# Side-chain replacements in a nanobody against a Caulobacteraceae monooxygenase

A surface that mixes methionines, alanines and phenylalanines with acidic side chains poses a chemical problem: a binder has to cover the oily groups without leaving the charged ones cut off from both water and hydrogen-bond partners. The site here, built mostly from helices with some strands and loops, belonged to an antibiotic biosynthesis monooxygenase family protein from Caulobacteraceae. The binder was a 121-residue nanobody.

Target sequence: MTTPVLEIAEFRTTGETSDFVAAAEAITPWLAAQPGFRARRLAQIEEGAWIDCVEWDDMESAKSAADRIMETDTAASFMARIDFSSLTMRHARIVISR

Starting nanobody: QVQLQESGGGLVQPGGSLRLSCAASGFTVSKYWMNWVRQAPEKGLEWVSVIIPKRGIAYYADSVKGRFTVSRDNAKNTLYLQMNSLKPEDAAQYYCAKPPKQNAWNLFGVRGQGTQVTVSS

Predicted structure:
Amino acid sequence: MTTPVLEIAEFRTTGETSDFVAAAEAITPWLAAQPGFRARRLAQIEEGAWIDCVEWDDMESAKSAADRIMETDTAASFMARIDFSSLTMRHARIVISR
Amino acid sequence: QVQLQESGGGLVQPGGSLRLSCAASGFTVSKYWMNWVRQAPEKGLEWVSVIIPKRGIAYYADSVKGRFTVSRDNAKNTLYLQMNSLKPEDAAQYYCAKPPKQNAWNLFGVRGQGTQVTVSS
Repeated sequence: MTTPVLEIAEFRTTGETSDFVAAAEAITPWLAAQPGFRARRLAQIEEGAWIDCVEWDDMESAKSAADRIMETDTAASFMARIDFSSLTMRHARIVISR
Repeated sequence: QVQLQESGGGLVQPGGSLRLSCAASGFTVSKYWMNWVRQAPEKGLEWVSVIIPKRGIAYYADSVKGRFTVSRDNAKNTLYLQMNSLKPEDAAQYYCAKPPKQNAWNLFGVRGQGTQVTVSS
């Protein structure tokens, strides 16, 4: 039985919101091509504060994508806009999905 | 067995320059996002720069852009940070860092002991 997972990052950003959103959007084509990718939702909590949530088919898919993204420059602009002292990340198993 | 060893810190005057080195062993520097981060007394870690695997494209924090340059020497498996036009606010312990396997979000999860940069007034 495979259990879908959420990859959840919470962080604050620096600079302009529109520049950050554009940098985040630029990752989408790469993510959509990854085995096990299901969906991504980037949500704003308040000005300068974000949740980026990616749904994967399973934990192995999430971990494999993490290794592959380190071999590309796709996320570089996105990373440059994050206040890393504010960053948390976790994986969560999806128990109910309807 | 993964090790990072920073060096090249020291005392400089405002406006001066330093070049930091980060010797890596146990992994290939060019295959990872490699970061420079710094920590001033009583403050948290501040990201400084990243160099990424492809063409070695680099990004910088606004506070250092135009003054700092990150580079790597793949033959020596070594990362460098050239710091020019140093200011008192640049004084900090400097670390090189990378993400661990399978967790790209933990950008600073593996780092060395650091090297101290002091900028005298």

All structures and effects on binding were computed rather than measured. Each trial was made from, and compared with, the best design so far, called the template. Numbering ran sequentially along each chain, without an antibody scheme.

1. Here is what N35Y did to this binder: it lowered predicted affinity. N35, in the CDR1 loop, had no consistent contact with the target, and the variant could not be placed reliably. The contacts did not explain the loss, though a bulky ring may have crowded its neighbours.

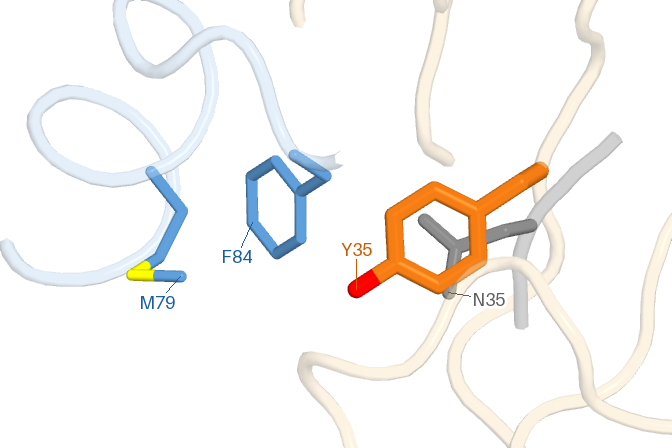
N35Y near target M79 and F84, with the old side chain gray, the new one orange and target residues blue. Here and below, any dashes link polar atoms that lie close in one sampled model; the text goes by what most predictions agree on, which may be fewer bonds.

2. With A104S and F108L swapped into CDR3, the nanobody ended up a weaker binder in the prediction. A104 had rested against target A66 and M70, and F108 against target F84. No dependable pose emerged, and either the added hydroxyl or the lost ring could have disturbed this nonpolar packing.

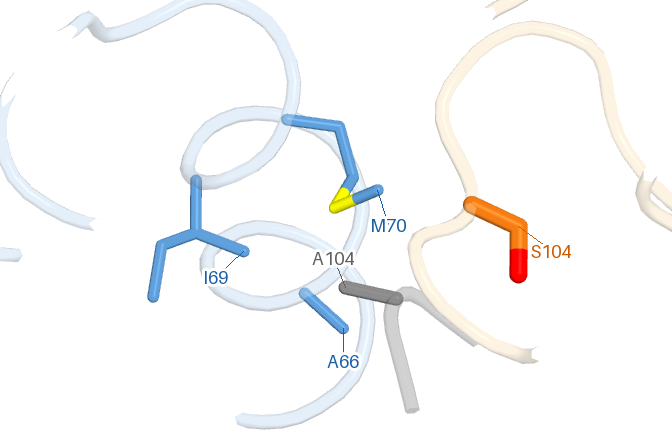
A104S with target A66, I69 and M70.

3. The replacements were P53L and K101N, and the computed verdict was destabilizing for binding. P53 in CDR2 had leaned on target E71, while K101 in CDR3 only grazed target D67. The new placement was uncertain. Losing proline's rigidity or a positive charge near an acid might have been responsible.

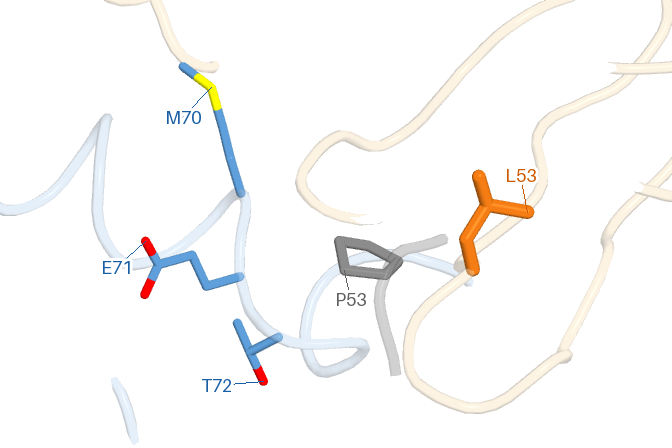
P53L laid onto the template's pose, with target M70, E71 and T72.

4. As far as predicted binding went, W105Y was detrimental. This CDR3 tryptophan had hydrogen-bonded to target E7 and nestled among target A9, F11, F78, I82, L87 and M89. Tyrosine gave no trustworthy pose, suggesting that its smaller ring could not match the indole's combination of broad surface and well-placed donor.

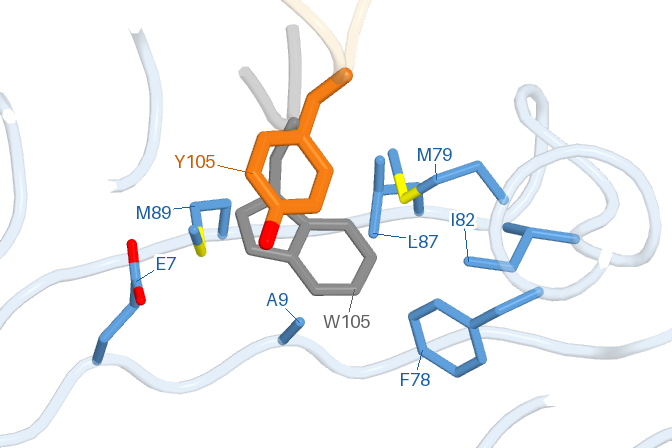
W105Y among target E7, A9, F78, M79, I82, L87 and M89.

5. The thing to know about N103L with W105H was that the pair weakened the modelled interaction. N103 in CDR3 had only brushed target A66, M70 and M89, whereas W105 had been extensively packed. The smaller, more polar histidine was the likelier culprit, but the replacements were not separated and the geometry was unresolved.

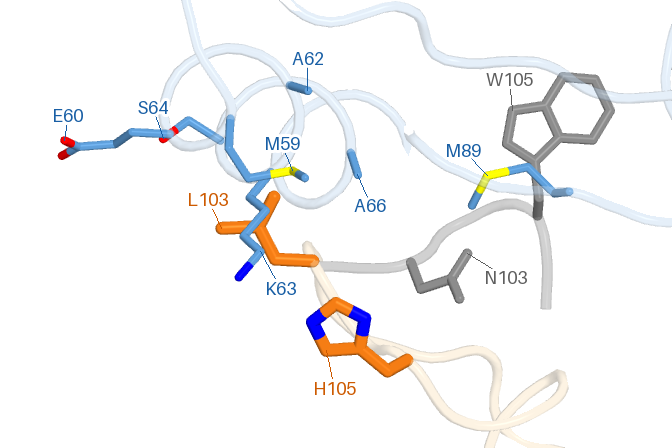
W105H and N103L laid onto the template's pose, with target residues including K63, A66 and M89.

6. The predicted affinity of the variant with A104Y and W105Y, set against the template, came out behind. Its position on the target was unclear. W105Y had already lost on its own, so any further cost of a large ring beside target A66 and M70 could not be judged.

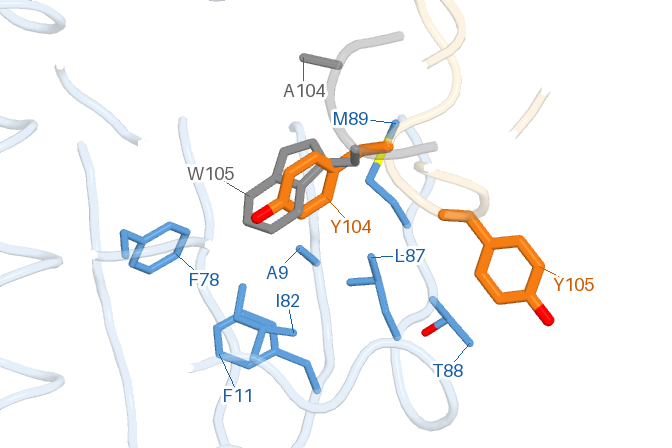
W105Y and A104Y laid onto the template's pose, with target residues including F11, F78 and L87.

7. What W33S did to this binder was lower its expected affinity. W33 in CDR1 had covered target I69, M70, A75 and M79 and hydrogen-bonded to the backbone of target T72. Serine was probably too short for either job, and no convincing complex emerged.

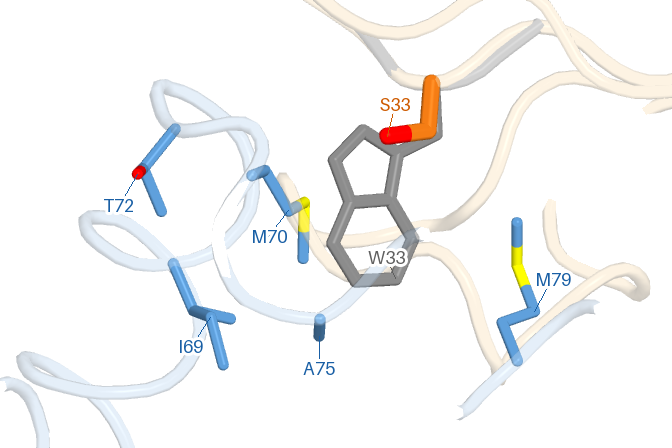
W33S laid onto the template's pose, with target I69, M70, T72, A75 and M79.

8. Swapping in Y32Q and N103D gave a far stronger predicted binder, which became the template. In CDR1, Y32 had packed against target M70, while Q32 only skimmed it and target E71. D103 lightly touched target D67, hardly an attractive pairing of charges.

The clearer changes lay elsewhere. Binder W33 gained a backbone-to-backbone hydrogen bond with target M70, and binder Q102 gained a hydrogen bond to target D67. Binder W105 picked up target A66 while losing A9, F11 and F78. The benefit may therefore have come from how the loops settled.

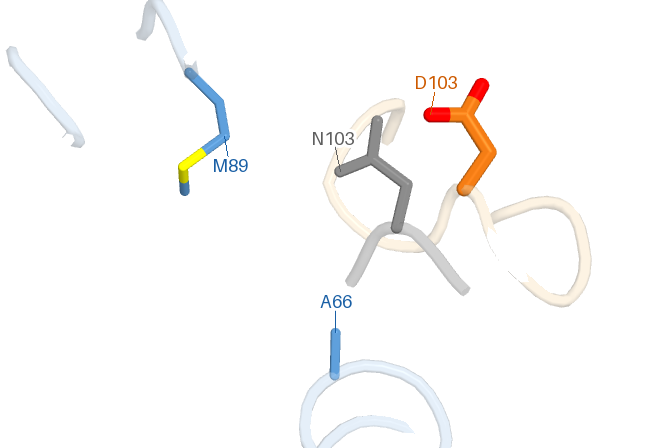
N103D with target A66 and M89.

9. For D103N, the computed verdict was strongly destabilizing for binding. This reversal left Y32Q as the only difference from the start, and the pose became unreliable. Aspartate thus mattered in this template, although its faint contact with target D67 did not explain why.

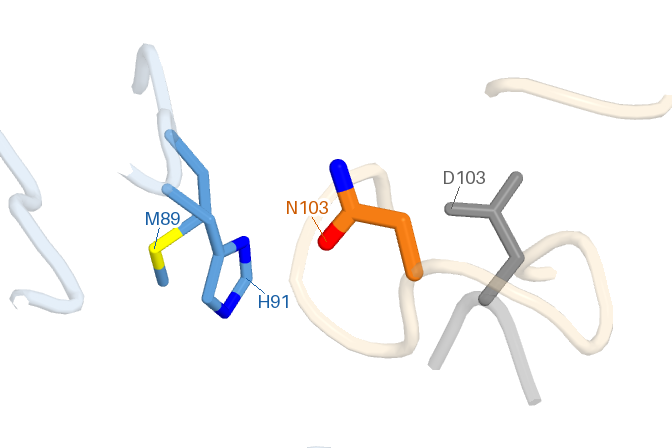
D103N with target M89 and H91.

10. For predicted binding, A104K with F108N was highly detrimental. A104 had fitted against target A66 and M70, while F108 had no lasting contact in this template. The variant could not be positioned with confidence. A long, charged lysine may have suited alanine's niche poorly, but F108N could also have contributed.

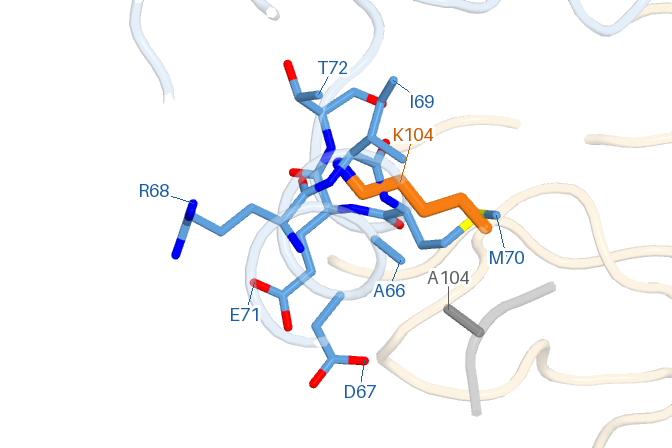
A104K laid onto the template's pose, with target A66 through T72.

11. The thing to know about I52T with D103N was that it strengthened the modelled interaction, and both were carried forward. I52 in CDR2 had merely pressed against target D73. Threonine kept that contact and added a hydrogen bond, giving the acidic residue a polar partner. Binder R55 also gained a backbone hydrogen bond to that aspartate, while N103 returned to brushing target A66, M70 and M89, and binder Q102 lost its recently gained bond. Since D103N alone had been strongly unfavorable, the credit went to I52T.

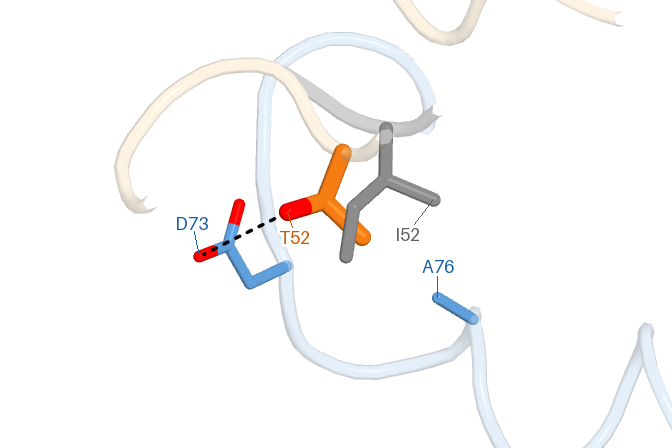
I52T with target D73 and A76.

12. With P99N and K101L in CDR3, predicted affinity came out far behind the template's. P99 had sat against target M70, and K101 had lightly touched target D67 and M70. No reliable structure resulted. A looser loop or the lost charge could have been to blame.

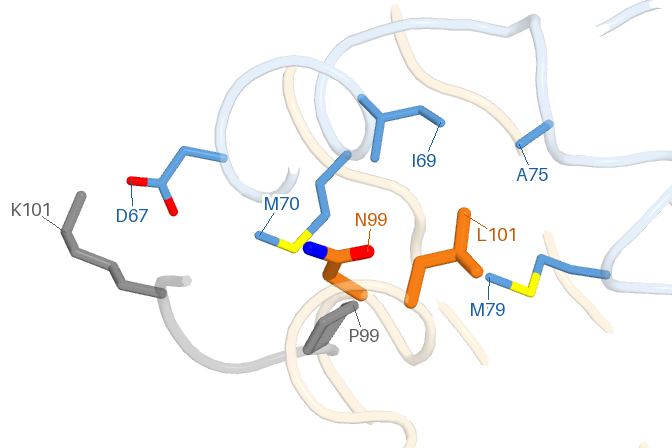
K101L and P99N laid onto the template's pose, with target D67, I69, M70, A75 and M79.

13. Here is what T52N and A104R did together: they sharply lowered predicted affinity. The nanobody adopted a different pose, in which R104 formed a salt bridge with target D67 in place of alanine's packing against target M70. N52 lost threonine's hold on target D73. The new ion pair apparently could not repay what was given up.

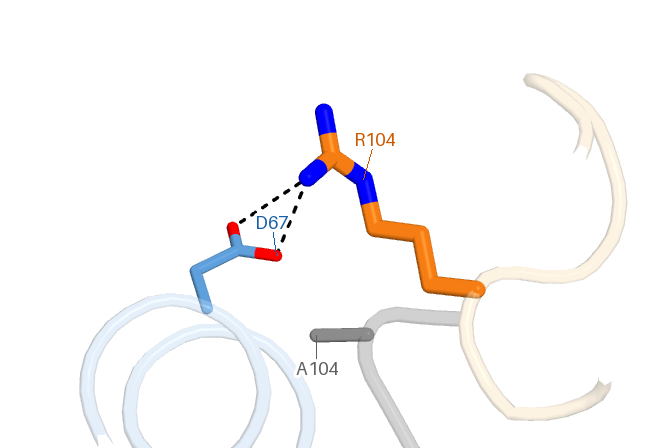
A104R with target D67, the old binder laid onto the new pose.

14. With L107P swapped in, the nanobody ended up a stronger predicted binder and became the template. Both residues at this CDR3 position lay against target F84. Elsewhere, binder W33 gained contact with target A76, and binder K54 took over from R55 in packing against target D73. Proline may have stiffened the loop in a useful shape while preserving a nonpolar contact.

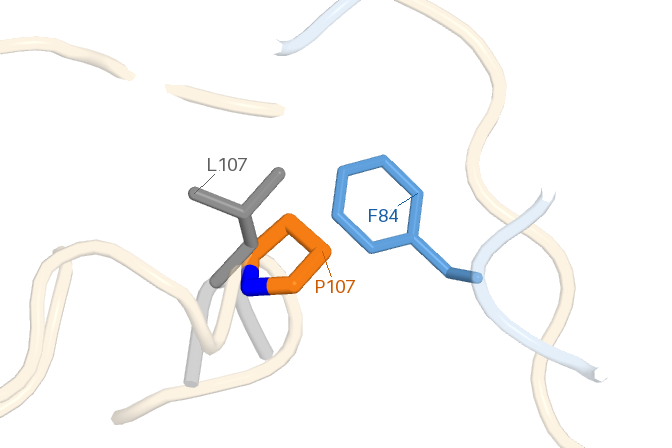
L107P with target F84.

15. The replacements were T52M and P100W, and the computed verdict was heavily destabilizing for binding. M52 reached target D73 and A76 but lacked threonine's hydrogen bond, and binder K54 lost its contacts with that aspartate. In CDR3, W100 only grazed target M70, as proline had. This pointed toward position 52, without isolating it.

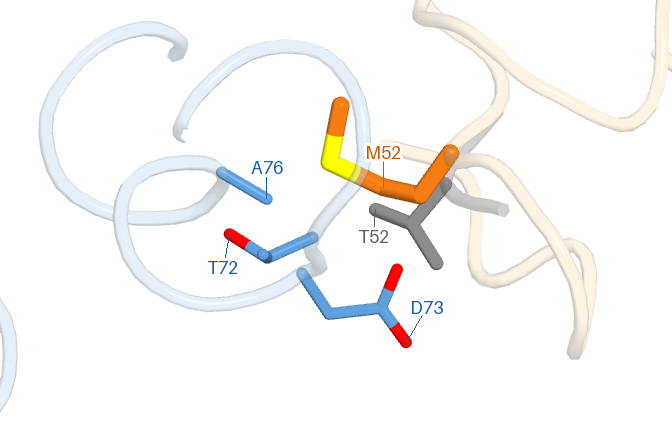
T52M with target T72, D73 and A76.

16. As far as predicted binding went, Q102G was roughly neutral, and the template stayed unchanged. Glycine gave up packing against target K63 but kept the backbone hydrogen bond to target D67, while binder W105 gained contact with target D52. The side chain at this CDR3 position seemed dispensable.

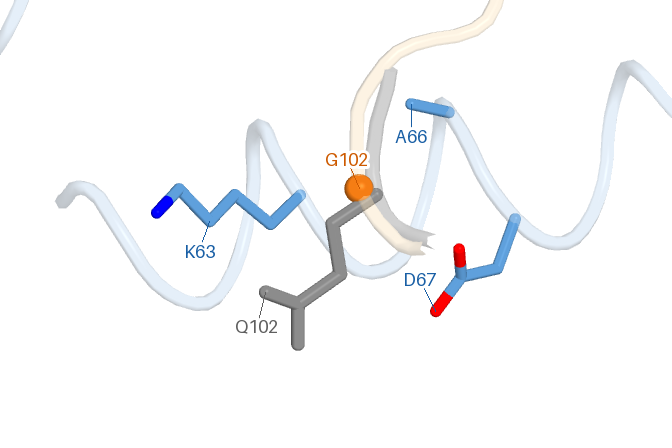
Q102G with target K63, A66 and D67.

17. The main point about P99Y with P100D was that it greatly weakened the modelled interaction. Y99 touched target A66 as well as M70, but D100 had no steady partner and the pose shifted. Binder Q102 lost target K63 and D67, and binder K54 stopped packing against target D73. Removing consecutive prolines may have reshaped CDR3.

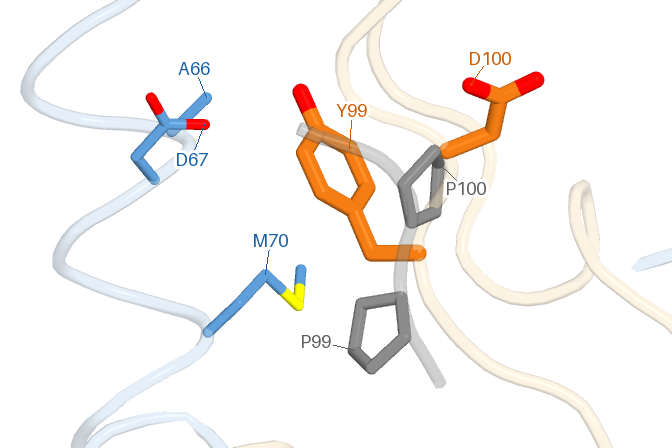
P99Y and P100D with target A66, D67 and M70.

18. Set against the template, the variant with Q32N and Y59V came out far behind in predicted affinity. Q32 had only skimmed target M70 and E71, whereas Y59 in CDR2 had lain across target A76, S77 and A80. Valine probably could not span that patch, though the uncertain pose and paired replacements left the cause open.

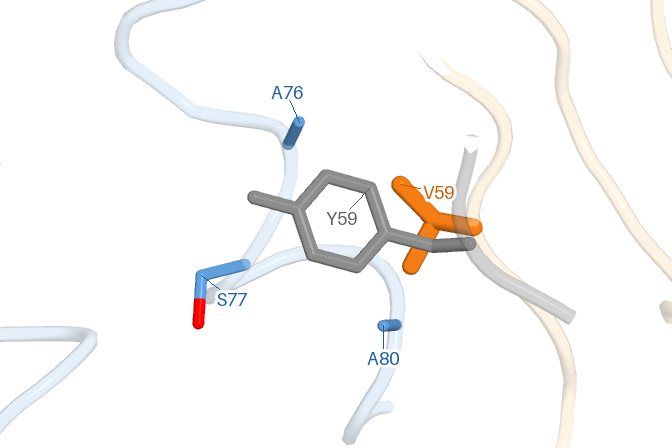
Y59V with target A76, S77 and A80.

The best design was that of trial 14, which carried Y32Q, I52T and L107P and ranked far above the start, with a confidently predicted interface.

Final nanobody: QVQLQESGGGLVQPGGSLRLSCAASGFTVSKQWMNWVRQAPEKGLEWVSVITPKRGIAYYADSVKGRFTVSRDNAKNTLYLQMNSLKPEDAAQYYCAKPPKQNAWNPFGVRGQGTQVTVSS

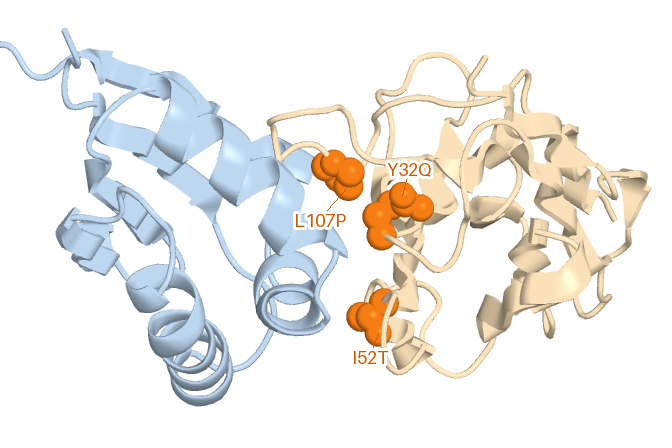
The final complex, with the target pale blue, the binder pale orange and side chains that differ from the start as orange spheres.

The predictions favored large aromatic residues on this target's nonpolar patches. Binder W105 sat among hydrophobic side chains while bonding to target E7, and binder W33 covered the region around target M70 while bonding to its backbone. Binder Y59, W47 and F108 extended the packing toward target A80 and F84, and proline was preferred to leucine at binder position 107. At target D73, the favored partner was a small hydrogen-bond donor, binder T52, supported by backbone bonds from binder K54 and R55.

The predictions argued against shrinking either W33 or W105, or putting tyrosine at binder position 35. On the less certain evidence of paired replacements, they also favored keeping the binder's small A104, its K101, its rings at 59 and 108, and its prolines at 53, 99 and 100. Added bulk or a new salt bridge did not pay when it came with a changed pose and lost hydrogen bonds.